# Designing a nanobody against a VbhA family antitoxin

A glutamate on a helix of the target, a VbhA family antitoxin from Burkholderiaceae, sits cradled by the CDR2 loop of our starting nanobody.

Target sequence: MAKKLNSTERQRELRERFRQADAISRLEGYEPDDFEEAQKERLIVGEITAEEFIAIMAAYAREGALGRMR

Starting nanobody: EVQLLESGGGLVQAGDSLRLSCAASGRLFSNYVMGWFRQAPGKEREFVAAITGIIGSAYYADSVKGRFTISRDNAKNTVYLQMNSLKPEDTAIYYCAAMSPFLLLFFDVPESYVYWGQGTQVTVSS

The predicted pose of the binder on its target:
Amino acid sequence: MAKKLNSTERQRELRERFRQADAISRLEGYEPDDFEEAQKERLIVGEITAEEFIAIMAAYAREGALGRMR
Amino acid sequence: EVQLLESGGGLVQAGDSLRLSCAASGRLFSNYVMGWFRQAPGKEREFVAAITGIIGSAYYADSVKGRFTISRDNAKNTVYLQMNSLKPEDTAIYYCAAMSPFLLLFFDVPESYVYWGQGTQVTVSS
Repeated sequence: MAKKLNSTERQRELRERFRQADAISRLEGYEPDDFEEAQKERLIVGEITAEEFIAIMAAYAREGALGRMR
Repeated sequence: EVQLLESGGGLVQAGDSLRLSCAASGRLFSNYVMGWFRQAPGKEREFVAAITGIIGSAYYADSVKGRFTISRDNAKNTVYLQMNSLKPEDTAIYYCAAMSPFLLLFFDVPESYVYWGQGTQVTVSS
């Protein structure tokens, strides 16, 4: 379970992909919180894989949706 | 909690058109990115199309571009998949799904979707 940091080039690529997706999501009324921004950074740097990121954020979204519906 | 129910599936001939509907219950439908996935026997679930809630940006798998159109009617809490020029390869169970817009980068990954319908069968004979 060795995790290697992403290269500078890979990090720039990921930041641009998130910038584009986030611009669309912001138009949909999405505002990232501190936890979500932290997980994006972990993925960009290479601390977690895309699969791990998706799992974390899907669980967070389900929990947040239930909390907001109260 | 969001509950999703697909309808409109059936048996058609190659070249025919078919329109699937996905009725959503629950609150905040317009906040979700809605998607369609399909699963043929012996295969993994694959992405078909997705549409965002407010702006209505649409995304398609390459295999359906130009033939399928996703749309939504937020007043009716309903998502549609218009399927034209159907091929036998389109035969599958079609599933409606919902995900949070903050996972939009991963709109084509099934694990990104948190609510799923039970599916409707589409069979296209040659």

That glutamate, Glu28, hydrogen-bonds with binder Thr52 and the backbone that follows it, while a hydrophobic CDR3 lies against the target's helices. Numbering is sequential along each chain and follows no antibody scheme. All structures and outcomes here are computed, not measured. Each candidate is compared with the baseline, the best design so far.

1. Is the candidate with Asn31 to Arg and Pro101 to Leu expected to bind more strongly? Prediction: yes, and it becomes the baseline. In CDR3, proline's backbone hydrogen bond to target Ser25 gives way to leucine packing against target Ser25, Glu28 and Tyr30. Position 31, in CDR1, finds no stable partner, so leucine is the likelier contributor, though neither edit is isolated.

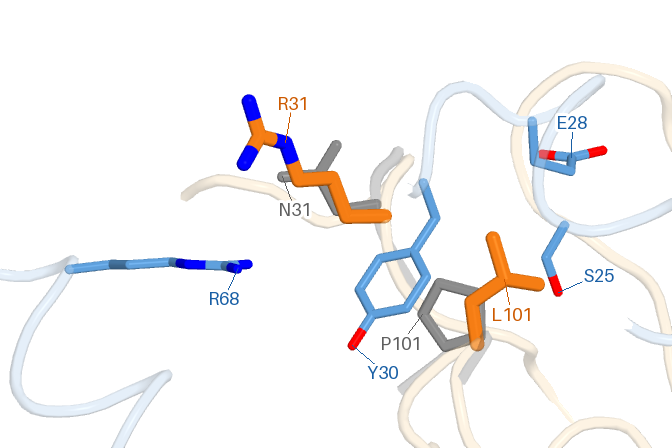
Pro101 to Leu and Asn31 to Arg, old side chains gray and new orange, with target Ser25, Glu28, Tyr30 and Arg68 in blue. Only one of the repeated predictions is pictured each time, with dashes for its possible hydrogen bonds; a bond that most other predictions lack is treated as absent in the text.

2. How do Leu103 to Met and Val114 to Ile, both in CDR3, affect recognition? Prediction: it looks essentially the same, so the baseline stays. Methionine loses leucine's contacts with target Phe53 and Ala58, while isoleucine adds target Ala61. The two may cancel.

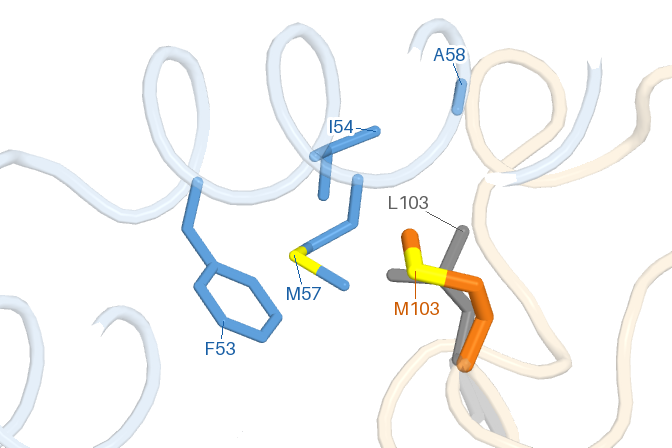
Leu103 to Met, with target Phe53, Ile54, Met57 and Ala58.

3. What do Leu28 to Tyr, Thr52 to Phe and Leu104 to Ile mean for binding? Prediction: reduced binding. Phenylalanine reaches target Ile24 but lacks the hydroxyl to hydrogen-bond with target Glu28, a plausible cost. Isoleucine adds target Ala21, and binder position 28, in CDR1, makes no lasting contact.

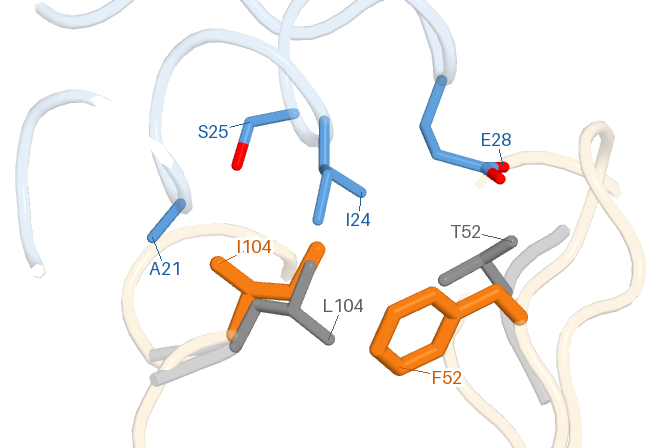
Leu104 to Ile and Thr52 to Phe, with target Ala21, Ile24 and Glu28.

4. Would Phe102 to Trp with Leu104 to Ser be a gain or a loss? Prediction: a loss. Tryptophan keeps target Met57 and adds Ala61, but leaves target Tyr30, Glu36, Lys40 and Phe53. Serine trades packing against target Ile24 for hydrogen bonds to target Ser25 and the Ala21 backbone, which apparently cannot make up for the lost packing.

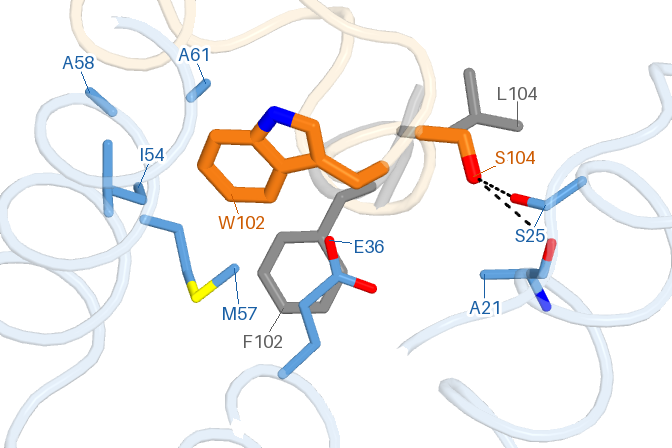
Phe102 to Trp and Leu104 to Ser, with target Ala21, Ser25, Met57 and Ala61.

5. Should Leu28 to Asn with Val114 to Ile strengthen binding? Prediction: yes, and both carry forward. Binder position 28 still has no stable partner. Isoleucine, one carbon larger than valine, keeps target Ala58 and Arg62 and again reaches Ala61, suggesting a fuller fit, although binder Phe102 leaves target Lys40.

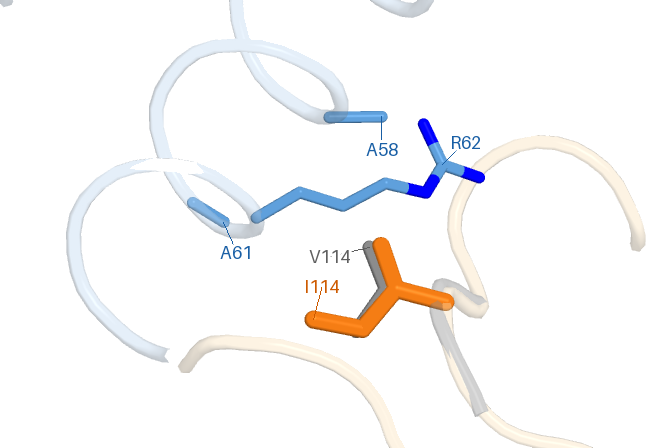
Val114 to Ile, with target Ala58, Ala61 and Arg62.

6. What happens to recognition with Ile55 to Lys and Ser57 to Arg, in CDR2? Prediction: it improves, giving a new baseline. Lysine preserves the contacts with target Leu27 and Glu28, and arginine rests against target Ile24, which serine only grazes. Both add positive charge that may suit the nearby glutamate.

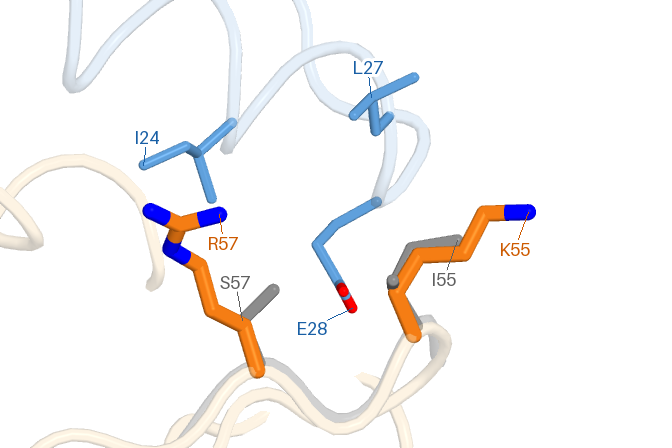
Ile55 to Lys and Ser57 to Arg, with target Ile24, Leu27 and Glu28.

7. What is the binding consequence of Ile54 to Arg and Lys55 to Arg? Prediction: essentially unaltered binding. The hydrogen bonds to target Glu28 survive, presumably because they come from the backbone. New contacts elsewhere, with target Ala65, Leu66 and Met69, bring no clear benefit.

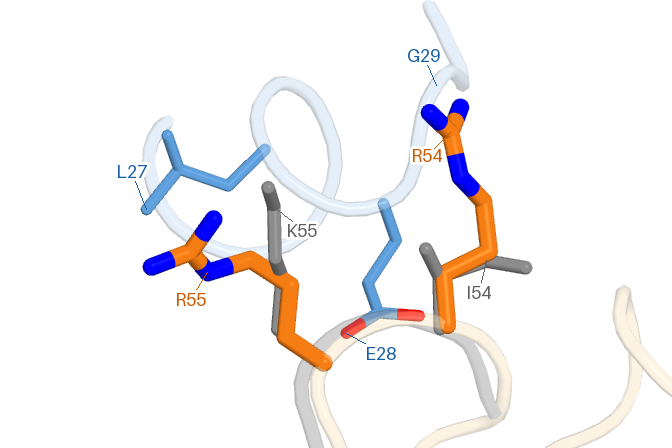
Ile54 to Arg and Lys55 to Arg, with target Leu27, Glu28 and Gly29.

8. Is Lys55 to Ile with Ser112 to Ala a gain or a loss? Prediction: a loss. Position 55 still meets target Leu27 and Glu28, and position 112, in CDR3, still skims target Ile54. The contacts do not explain it, though losing the positive charge might.

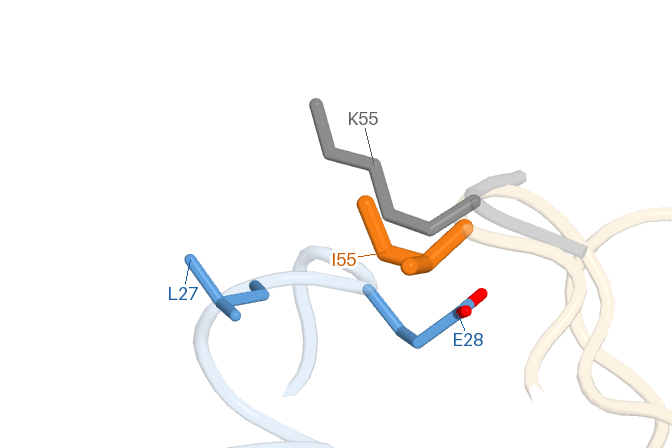
Lys55 to Ile, with target Leu27 and Glu28.

9. Is Leu101 to Asp expected to strengthen binding? Prediction: no, it appears comparable. Aspartate hydrogen-bonds to target Ser25, perhaps offsetting both its reduced packing and its negative charge beside target Glu28.

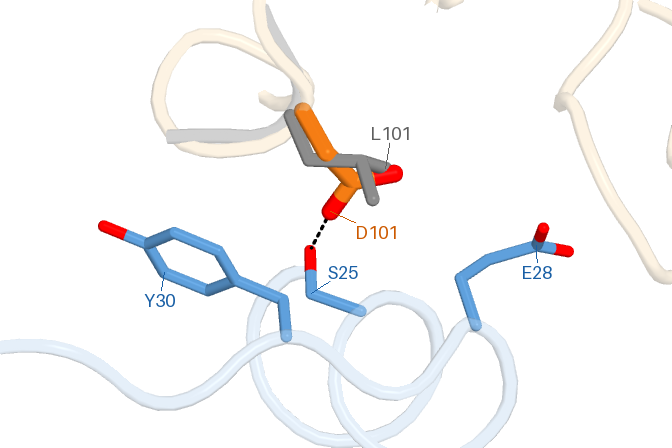
Leu101 to Asp, with target Ser25, Glu28 and Tyr30.

10. How does recognition respond to Leu101 to Asp with Leu103 to Phe? Prediction: it suffers greatly. Aspartate again sits near target Glu28, position 103 loses target Phe53, and binder Phe102 loses target Tyr60. Since aspartate alone is tolerated, the rigid ring probably fits poorly, at least in this pairing.

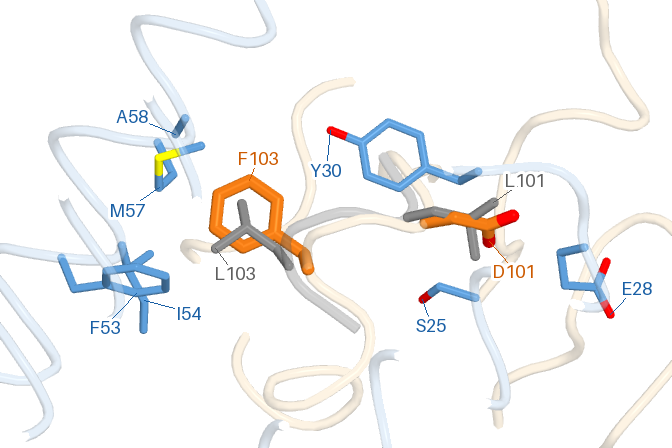
Leu103 to Phe and Leu101 to Asp, with target Ser25, Glu28, Phe53 and Met57.

11. What does Ser112 to Phe mean for binding? Prediction: greatly reduced binding. Where serine hardly reaches the surface, the ring presses against target Phe53, Ile54, Met57 and Ala58. It seems to displace its own loop: binder Leu101 leaves target Glu28 and Tyr30, and binder Phe102 leaves target Met57, each finding a new partner.

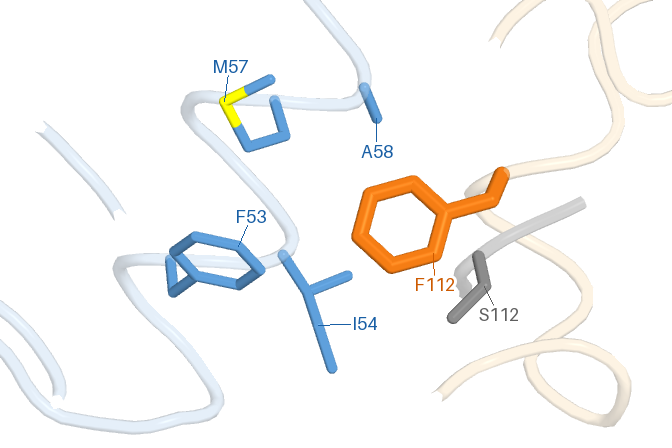
Ser112 to Phe, with target Phe53, Ile54, Met57 and Ala58.

12. Would Gly53 to Arg with Leu103 to Met be a gain or a loss? Prediction: a loss. Arginine keeps the backbone hydrogen bond to target Glu28, while methionine again gives up target Phe53 and Ala58. That thinner packing is a plausible cause, but arginine may contribute.

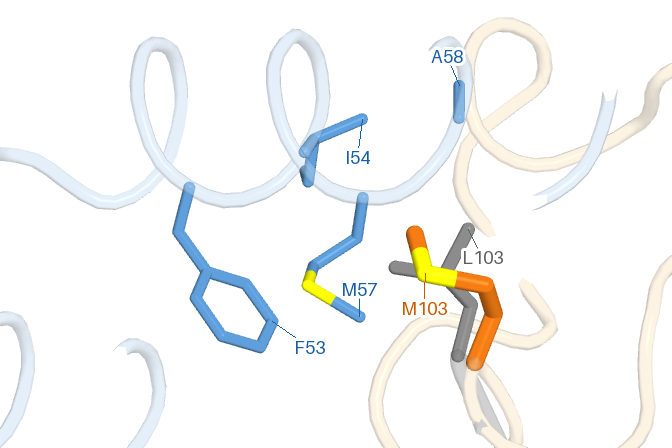
Leu103 to Met, with target Phe53, Ile54, Met57 and Ala58.

13. Should Tyr32 to Asn, Ile54 to Pro and Phe102 to Leu strengthen binding? Prediction: no, it appears weaker. Proline has no backbone NH to donate, and binder positions 52 to 54 all lose their hydrogen bonds to target Glu28. This probably matters most, since leucine retains phenylalanine's partners and position 32 loses only a glancing contact.

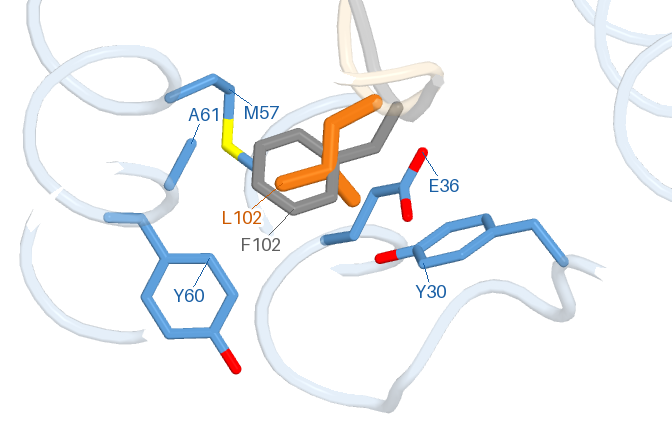
Phe102 to Leu, with target Tyr30, Glu36, Met57, Tyr60 and Ala61.

14. How does Gly53 to Trp affect recognition? Prediction: it improves, and tryptophan joins the baseline. The backbone hydrogen bond to target Glu28 remains and no new contact explains the gain. Replacing flexible glycine may steady the loop.

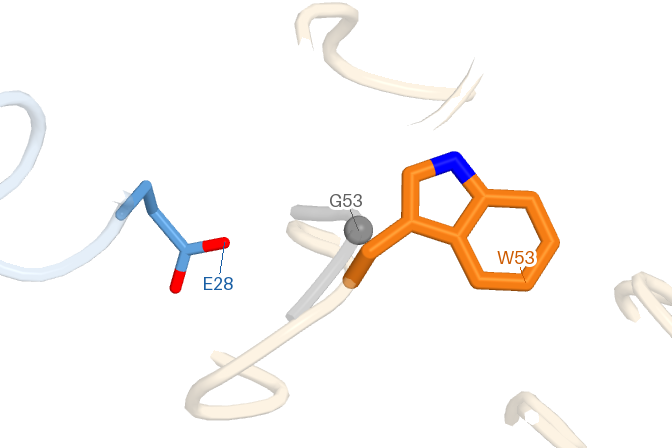
Gly53 to Trp, with target Glu28.

15. What is the binding consequence of Ser112 to Ala alone? Prediction: essentially unaltered binding. Either side chain just brushes target Ile54, and the contacts lost elsewhere, with target Ile54 and Leu43, seem to cost little. This points to Lys55 to Ile as the likelier problem in candidate 8.

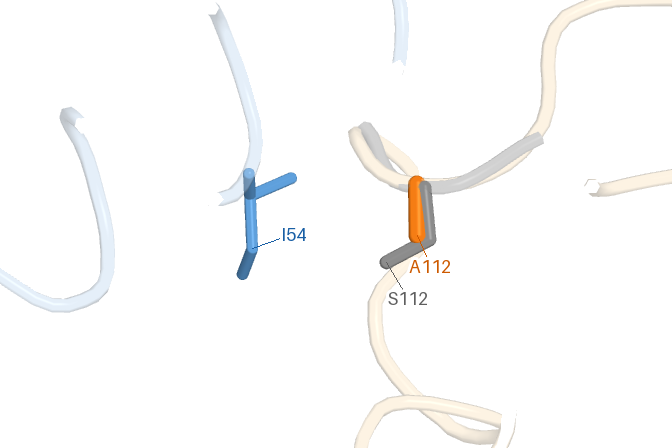
Ser112 to Ala, with target Ile54.

16. Is Gly56 to Asn a gain or a loss? Prediction: a loss. Both residues make only marginal contact with target Glu28, so the interface offers no explanation. CDR2 may need glycine's backbone freedom here.

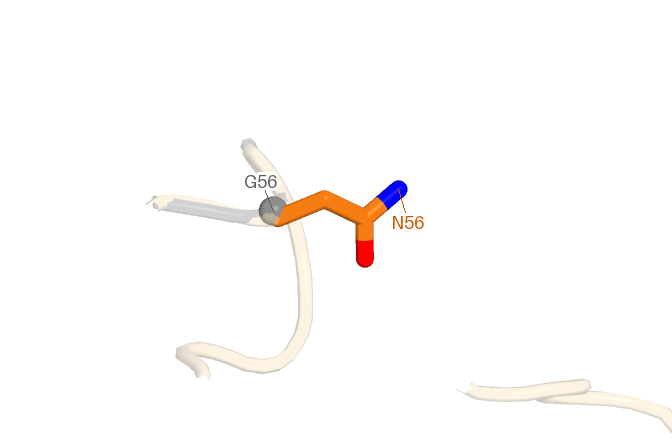
Gly56 to Asn, with no target residue near enough to draw.

17. Are Arg31 to Lys and Lys55 to Arg expected to strengthen binding? Prediction: no, it appears comparable. Position 31 shifts its faint contact from target Tyr30 to Arg68, and position 55 holds target Glu28 but releases Leu27. Both edits conserve charge, which may explain the tolerance.

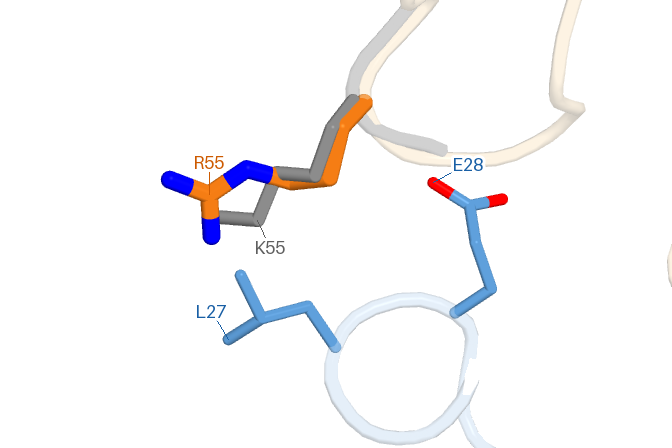
Lys55 to Arg, with target Leu27 and Glu28.

18. What happens to recognition with Met99 to Ala, Phe106 to Tyr and Ser112 to Ala, all in CDR3? Prediction: it improves, and all three are kept. Tyrosine swaps target Leu43 for Phe18 while retaining target Ala50, Phe53 and Ile54. Position 99 has no stable contact, and Ala112 only skims the surface. Elsewhere, target Arg68 gains a salt bridge with binder Glu1, a hydrogen bond from binder Arg27 and packing from binder Arg31. No single edit can take the credit.

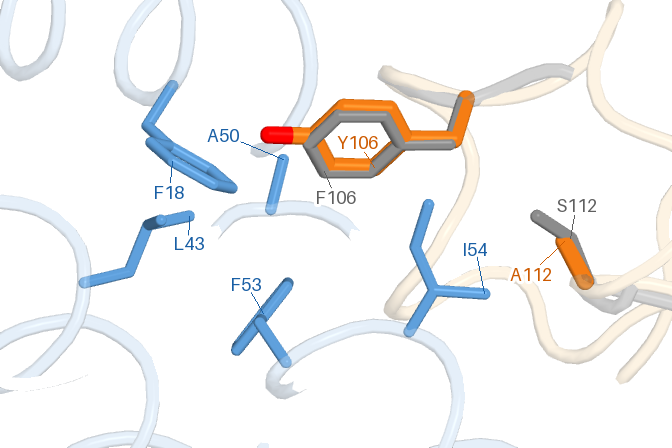
Phe106 to Tyr and Ser112 to Ala, with target Phe18, Leu43, Ala50, Phe53 and Ile54.

Candidate 18 is the best design overall, predicted to be far better than the start, with a confidently modelled interface.

Final nanobody: EVQLLESGGGLVQAGDSLRLSCAASGRNFSRYVMGWFRQAPGKEREFVAAITWIKGRAYYADSVKGRFTISRDNAKNTVYLQMNSLKPEDTAIYYCAAASLFLLLYFDVPEAYIYWGQGTQVTVSS

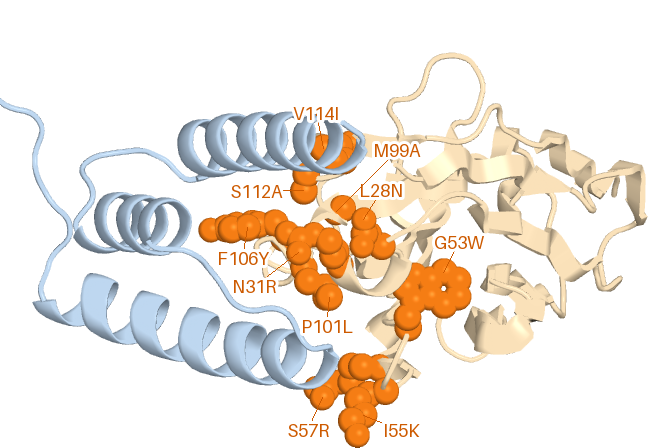
The final complex, target pale blue and binder pale orange, with side chains that differ from the start as orange spheres.

The predictions favor a CDR2 that holds target Glu28 through the Thr52 hydroxyl and the backbone of positions 53 to 55. They prefer tryptophan at 53, glycine at 56 and, apparently, a positive side chain at 55, accompanied by Arg57 against target Ile24.

In CDR3, they favor hydrophobic side chains of fitting size: Phe102 against target Tyr30 and Met57, Leu103 against target Phe53 and Met57, Leu104 against target Ile24, an aromatic ring at 106, and Ile114 along target Ala58 to Arg62. Binder position 101 accepts leucine or aspartate.

The clearest things to avoid in the binder are phenylalanine at 112 and asparagine at 56. Combined edits also argue, less directly, against phenylalanine at 52, proline at 54, phenylalanine or methionine at 103, and Trp102 paired with Ser104. In these models, added bulk is no advantage if it disturbs the hold on target Glu28 or the packing of CDR3.